Mutating a minibinder against a bacterial response regulator

The target is a bacterial two-component system response regulator.

Target sequence: MHMPEAFPAILVLDDEERVRELLIDYLSEFDEFELRGAGSGEEALEQLKERPALLSVVDMRLPGMDGADFIESATAARLCHHFIIHTGSVDFSVSRPLKDLGLTQEDVFYKPADAARMLERIRVLIKGEGG

Starting binder sequence: SRRALVNEMNRLYVDYTQEYRRLRAEARARGDYGRAERLERAYEEFMDWLYEFFKSVRAGGELDDLAAKLRELAARL

The two are predicted to dock like this:
């Protein structure tokens, strides 16, 4: 029997370094996750191809590849199982393609988001994957 | 504790950003673009200070020093 020693991997995708690091540092204090960061959807996909992640926190407004394209690509390639949307767009609602991938409004957090509430949702999603 | 400081930092980030957005929107709605610009500059300073606080937490800085820095940031509200 072999028990993996790595915590579930979470990728935080946001082009604003200060926002990205704020969230990573918050989540890291709980000793439950392996945190990773990416500044672009392209970088995120490259990282995930090397090591898949269980969950990604996705800024929908990105230069280049937008967050929806990232979510669809990562899902199609089986690189990530769960997504949390972290958006500055107060009008954002989950589109039909994203709903078809299983996302709901419970997965959407509007900036500035309370990271404690985000942590709560992350725990729910990851608990369903078995740990 | 470090978790208490990080939770306080999270609250400060949320509170300051919400207040900034409210005041900036108010200034722009009144056509006071000078005030809006000053608010934007203050917000950038706040975010830079918050980022340095995070770097101190990651570097394993002294708890008393981290608490003092957080209180300094909060005083700018």
């Amino acid at each position: 029997m072999h028990m993996p020693e790595a915590f579930p991997a979470i990728l935080v995708l946001d082009d604003e370094e200060r926002v990205r690091e704020l969230l990573i540092d918050y989540l890291s204090e709980f000793d439950e996750f392996e945190l990773r960061g990416a500044g672009s959807g392209e970088e995120a996909l490259e990282q995930l191809k090397e090591r898949p992640a269980l969950l990604s926190v996705v800024d929908m407004r990105l230069p280049g590849m937008d967050g929806a394209d990232f979510i669809e690509s990562a899902t199609a390639a089986r690189l990530c199982h769960h997504f949390i949307i972290h958006t500055g767009s107060v009008d954002f609602s989950v589109s039909r393609p994203l709903k078809d991938l299983g996302l709901t409004q419970e997965d959407v957090f509007y900036k500035p988001a309370d990271a404690a509430r985000m942590l709560e949702r992350i725990r729910v999603l990851i608990k369903g994957e078995g740990g | 504790s470090r978790r208490a400081l990080v939770n306080e930092m999270n609250r400060l980030y949320v509170d300051y950003t919400q207040e900034y957005r409210r005041l900036r929107a108010e200034a722009r709605a009144r056509g006071d673009y000078g005030r809006a610009e000053r608010l934007e500059r203050a917000y950038e300073e706040f975010m830079d200070w918050l980022y340095e606080f995070f770097k101190s937490v990651r570097a394993g800085g002294e708890l008393d020093d981290l608490a003092a820095k957080l209180r300094e940031l909060a005083a700018r509200l």

All structures and binding effects described here are computed predictions, not measurements.

Trial 1 tests T17Y. Assuming the binder acquires this mutation, the complex is predicted to be far less stable. In the starting design, our baseline, T17 on the binder's first helix rests against target P112. With tyrosine, no reliable binding pose emerges, perhaps because the ring needs more room than this loop allows. Only mutations that improve on the baseline carry forward, so T17Y is dropped.

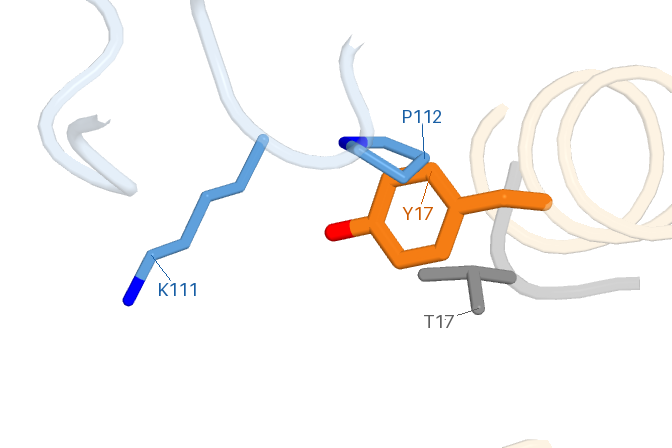
T17Y near target K111 and P112, with the old side chain gray, the new one orange and target residues blue. Throughout, dashed lines are the polar contacts of just the one model drawn; the discussion ignores those that don't recur across predictions.

Trial 2 combines V14P, R21D and R58K, which leave the design a much weaker binder in the prediction. In the baseline, binder V14 grazes target P112 to D114, binder R21 hydrogen-bonds to the backbone of target K111, and binder R58 forms salt bridges with target E21 and D25. The variant cannot be placed with confidence. Proline tends to disrupt helices, but its effect cannot be separated from the others.

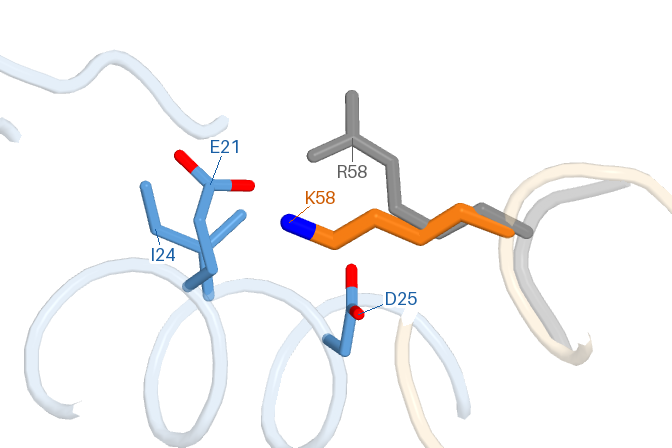
R58K near target E21, I24 and D25, with the variant laid onto the earlier design's pose.

In trial 3, N10F produces looser predicted binding than the baseline. Binder N10, on the first helix, touches target Y26 and A115 and hydrogen-bonds to D114 and the backbone of A115. Phenylalanine adds packing against target L22 and L23 but can make neither bond, and the hydrogen bond from binder N7 to target Y26 also goes. The extra nonpolar contact apparently does not repay these losses.

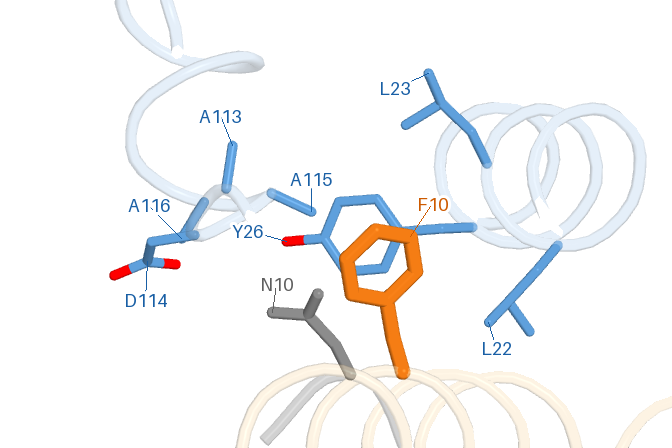
N10F among target L22, L23, Y26 and A113 to A116.

With N10W in place in trial 4, the binder is predicted to roughly match the baseline. Tryptophan lies against target L22, L23 and A115 and gives up the same hydrogen bonds as phenylalanine. Its ring NH, however, can donate a bond, and one forms to the backbone of target A113, which may explain why it is better tolerated. The baseline keeps N10.

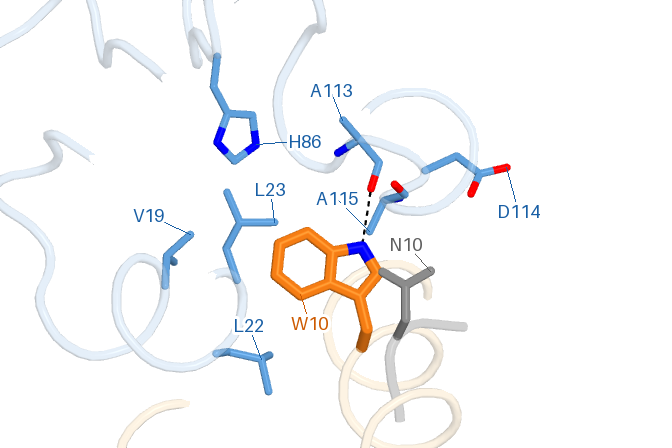
N10W with nearby target residues, including L22, L23, A113 and A115.

With R2A, in trial 5, the binder is expected to hold the target about as tightly as before. Binder R2 only brushes target E29, as does alanine, so there seems little to lose or gain. R2 stays.

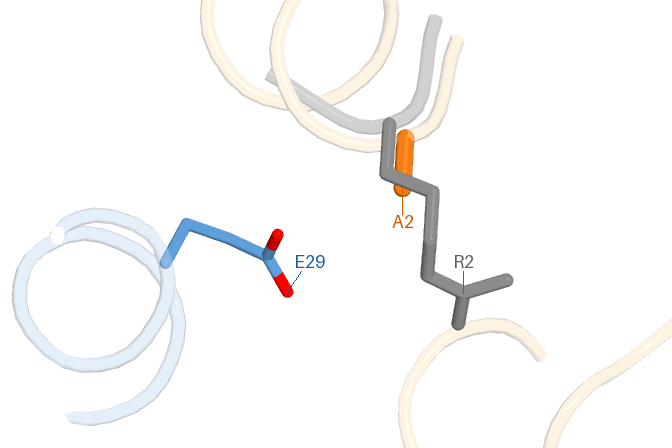
R2A beside target E29.

Trial 6 tests F54M on the second helix. If the binder acquires it, the modelled complex becomes more stable. Both side chains sit against target L22 and D25, so the contacts do not explain the gain, though flexible methionine may settle more comfortably than a rigid ring. F54M joins the baseline.

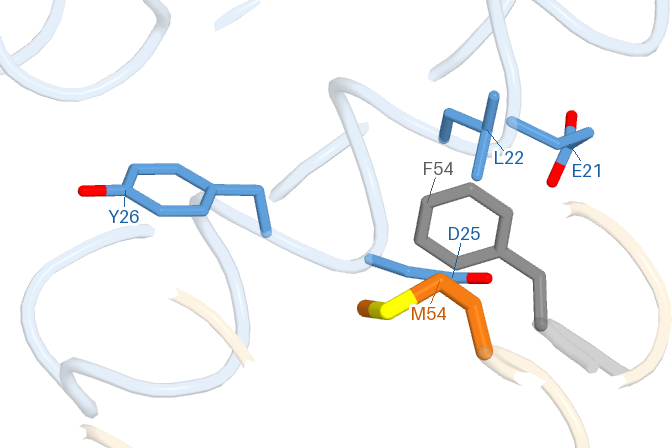
F54M facing target E21, L22, D25 and Y26.

In trial 7, V14W leaves the design a weaker predicted binder. Binder V14 touches target P112, while tryptophan spreads across P112, A113 and D114 and bonds to the P112 backbone. Some contacts appear elsewhere too, but binder N10 loses its hydrogen bonds to target D114 and A115, and binder N7 its bond to target Y26. The large ring may gain its contacts at its neighbours' expense.

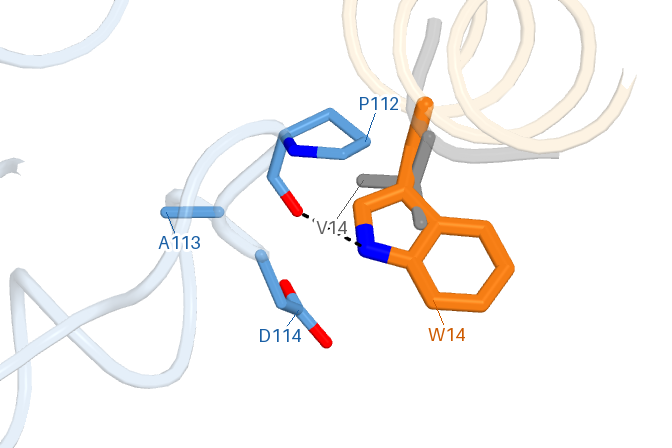
V14W against target P112, A113 and D114.

In trial 8, M47L produces looser computed binding than the baseline. On the second helix, leucine lies against target R18 just as methionine does. Binder Y51 gains contact with target E17, while binder R58 loses its packing against target D25. These shifts give no clear explanation, but a branched side chain may fit less well here.

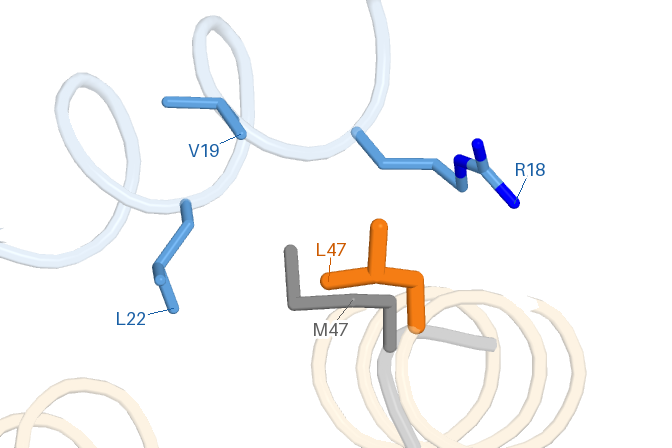
M47L near target R18, V19 and L22.

With E44M, L50F and R58A in place in trial 9, the binder is predicted to fall far short of the baseline, and it finds no dependable pose. In the baseline, binder E44 pairs with target R18, binder L50 touches target L22, and binder R58 pairs with target D25. Removing the charges behind those salt bridges is a plausible cause, although no mutation is tested alone.

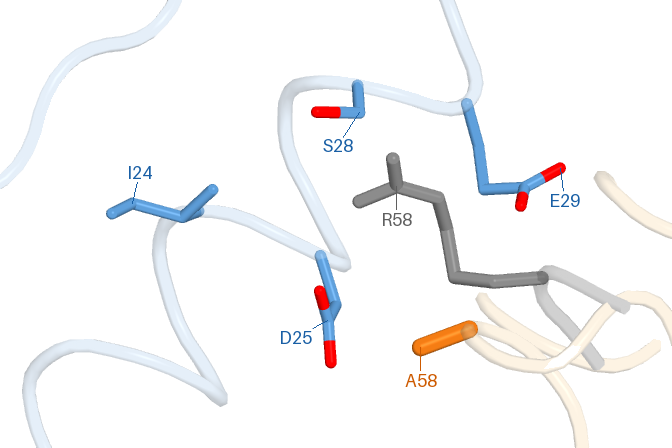
R58A near target I24, D25, S28 and E29.

With R21K, in trial 10, the modelled binder holds the target about as tightly. Lysine preserves both the positive charge and the hydrogen bond to the backbone of target K111, so it seems to do the same job. The baseline keeps R21.

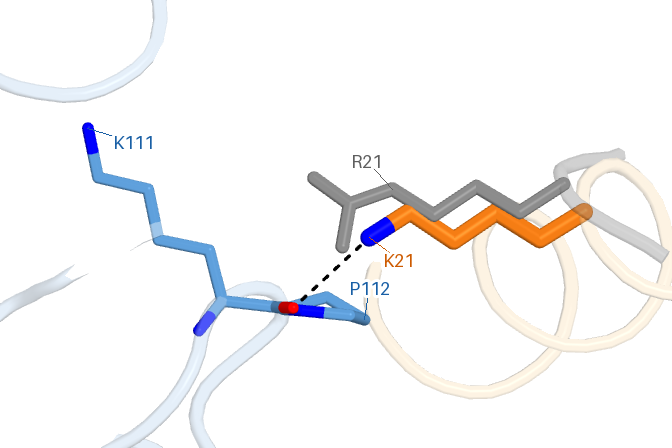
R21K beside target K111 and P112.

Trial 11 tests M47V. Assuming the binder takes this mutation, the complex is expected to be less stable. Valine still touches target R18, so no lost contact accounts for the result. As with leucine, branching and a shorter reach may suit this spot less well than methionine's slender chain.

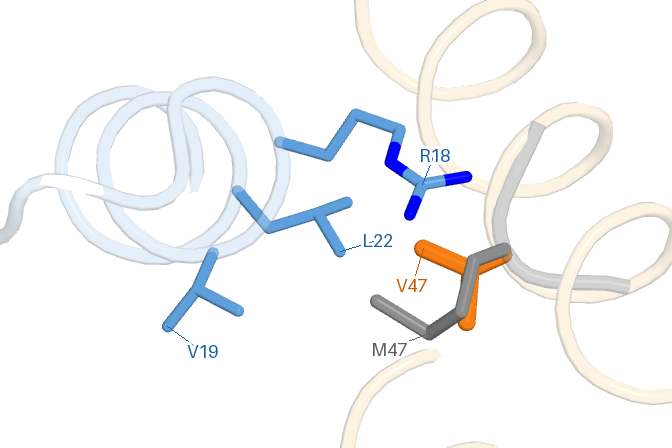
M47V near target R18, V19 and L22.

In trial 12, R2H, V6W and K55R together leave a weaker predicted binder. Histidine retains little of binder R2's contact with target E29. Binder W6 reaches target D25 and hydrogen-bonds to E29, but gives up valine's contact with target Y26. Binder position 55 makes no lasting contact either way. Losing the Y26 contact may matter, but the trial cannot single it out.

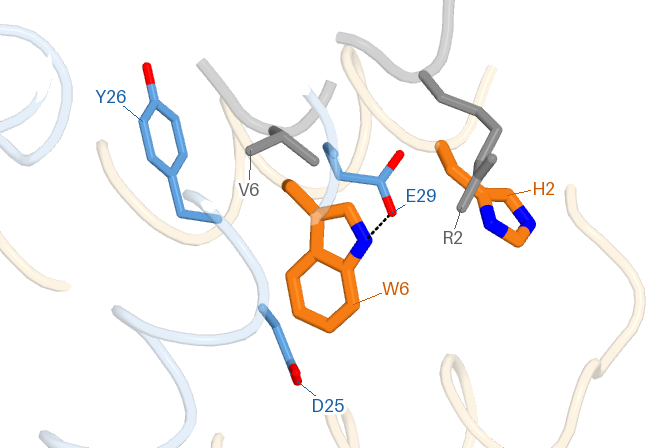
V6W and R2H near target D25, Y26 and E29.

Trial 13 combines N10F, M54Y and K55R, which produce far looser predicted binding than the baseline. No trustworthy pose remains to inspect. Phenylalanine cannot replace binder N10's hydrogen bonds, and tyrosine may fit poorly where binder M54 meets target L22 and D25, but their shares of the loss are unknown.

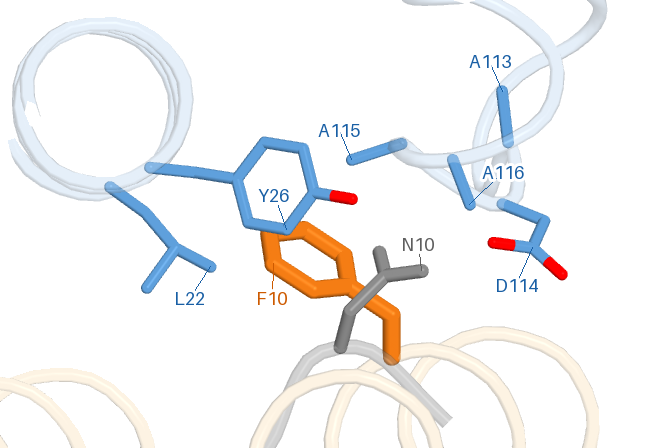
N10F near target L22, Y26 and A113 to A116.

With R21D, E44N and M54W in place in trial 14, the binder is expected to underperform the baseline. Binder D21 loses the bond to the backbone of target K111 and only skims P112. Binder N44 offers target R18 a hydrogen bond instead of a salt bridge. Binder W54 keeps target L22 and D25 and adds Y26. The diminished polar contacts, the bulky ring or both could be responsible.

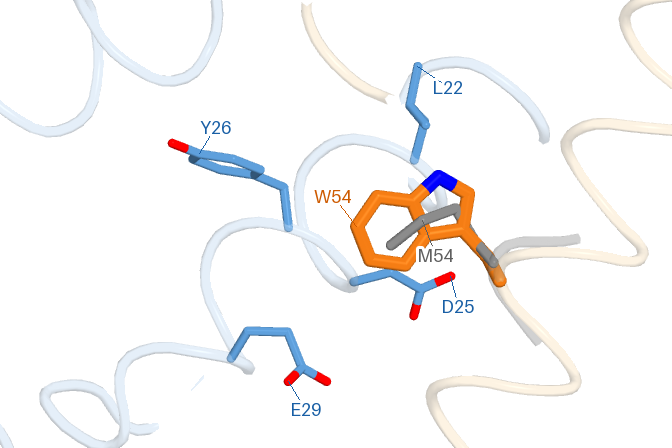
M54W facing target L22, D25, Y26 and E29.

With R21H, L50F and M54H, in trial 15, the binder is predicted to bind much less tightly. The mutations replace the binder's hydrogen-bond donor to target K111 and side chains near target L22. The variant's placement is too uncertain to show which change matters.

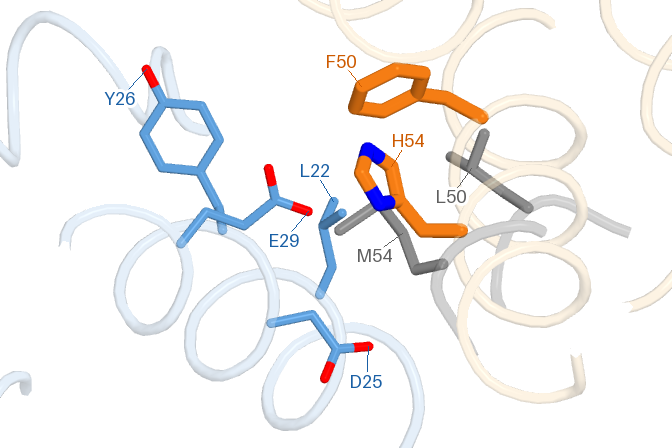
M54H and L50F near target L22, D25, Y26 and E29.

Trial 16 tests Q18R. If the binder acquires it, the computed complex is about as stable as before. Arginine leans on target P112 as glutamine does, and its charge finds no partner on the target. The baseline keeps Q18.

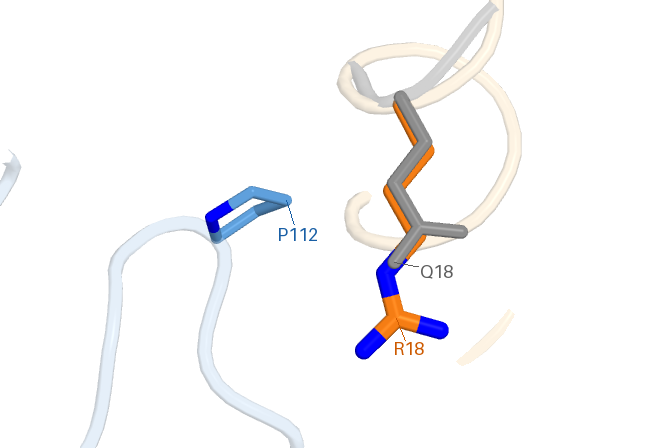
Q18R beside target P112.

Trial 17 returns to N10W, which now leaves the design a stronger predicted binder. Tryptophan again trades asparagine's hydrogen bonds for one to the backbone of target A113, and nestles against L22, L23 and A115. Binder N7 loses its bond to target Y26, while binder R3, Y13 and Y51 gain packing against target E29, V19 and E17, respectively. The only sequence difference from trial 4 is F54M. Since binder positions 10 and 54 both touch target L22, methionine may help accommodate the tryptophan. N10W joins the baseline.

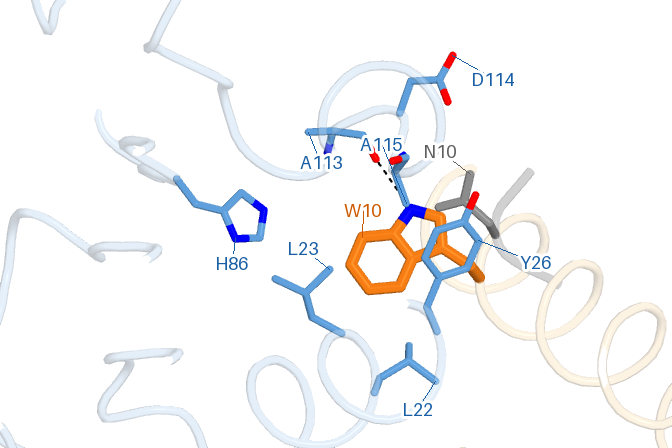
N10W with surrounding target residues, including L22, L23, Y26, A113 and A115.

In trial 18, M47F produces far looser modelled binding than the baseline. Phenylalanine keeps the contact with target R18 and reaches V19, while binder Y13 loses its own contact with V19. The ring may crowd a space that suits a narrow, flexible chain.

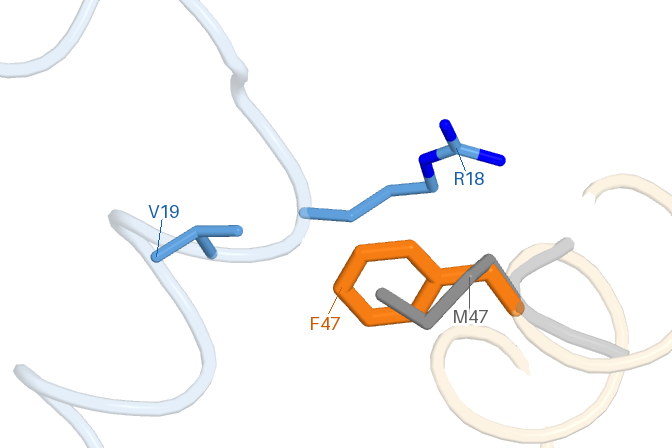
M47F beside target R18 and V19.

With V6I, L50F and S56V in place in trial 19, the binder is predicted to outbind the baseline. Binder I6 keeps valine's contacts with target Y26 and E29, binder F50 presses against target L22 where leucine only grazes it, and position 56 has no steady contact before or after. Binder R3 gains a salt bridge to target E29, and binder N7 and W10 engage target Y26. Meanwhile, binder Y13 lets go of target V19 and L22, and binder Q18 of target P112. Fuller packing around L22 and Y26 may explain the gain, but no single mutation can take the credit. All three carry forward.

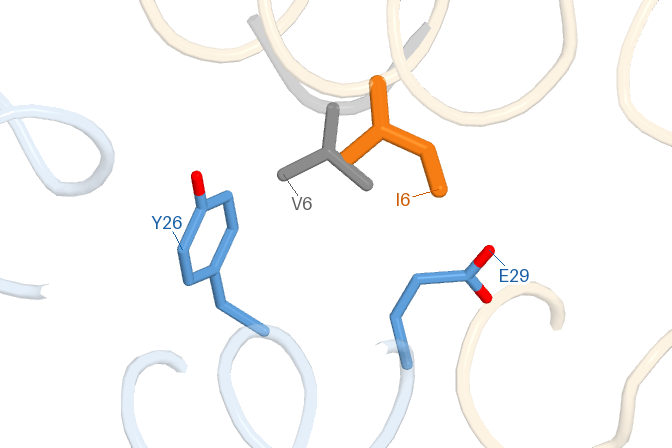
V6I near target Y26 and E29, with the old binder laid onto the new pose.

The best design overall carries V6I, N10W, L50F, F54M and S56V. It is predicted to bind far better than the starting design, with a confidently modelled interface.

Final binder sequence: SRRALINEMWRLYVDYTQEYRRLRAEARARGDYGRAERLERAYEEFMDWFYEFMKVVRAGGELDDLAAKLRELAARL

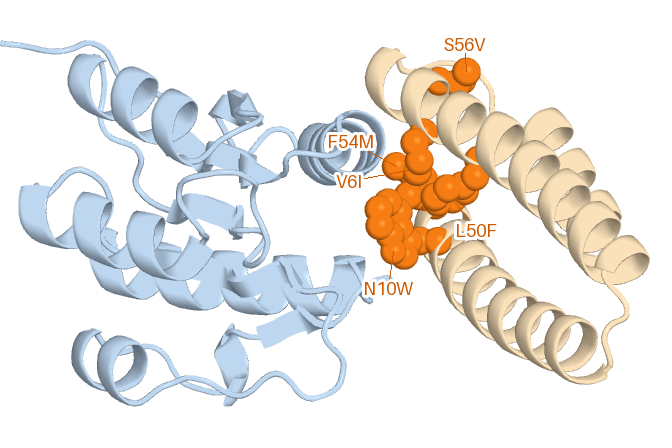
The whole final complex, with the target pale blue, the binder pale orange and side chains that differ from the start as orange spheres.

The predictions favor a binder that covers target L22, L23, Y26 and A115 with nonpolar side chains while still hydrogen-bonding to the neighbouring backbone. Binder W10 does both, and pays off when paired with flexible M54. Binder I6, F50 and Y51 extend this cover, and binder Y13, V14 and T17 rest against target P112.

Around this patch, the favored design offers complementary charges: binder R2 and R3 to target E29, R11 to target D114, D48 to target R18, and R58 to target E21 and D25. Not every charge need be essential, since R2A makes little predicted difference to the starting design.

The predictions also favor keeping methionine at binder position 47 over leucine, valine or phenylalanine, and avoiding large rings at 14 and 17 and phenylalanine at 10. Removing the charges at 44 and 58, or replacing the basic residue at 21 with aspartate or histidine, also looks unfavorable, though that evidence comes only from combined mutations.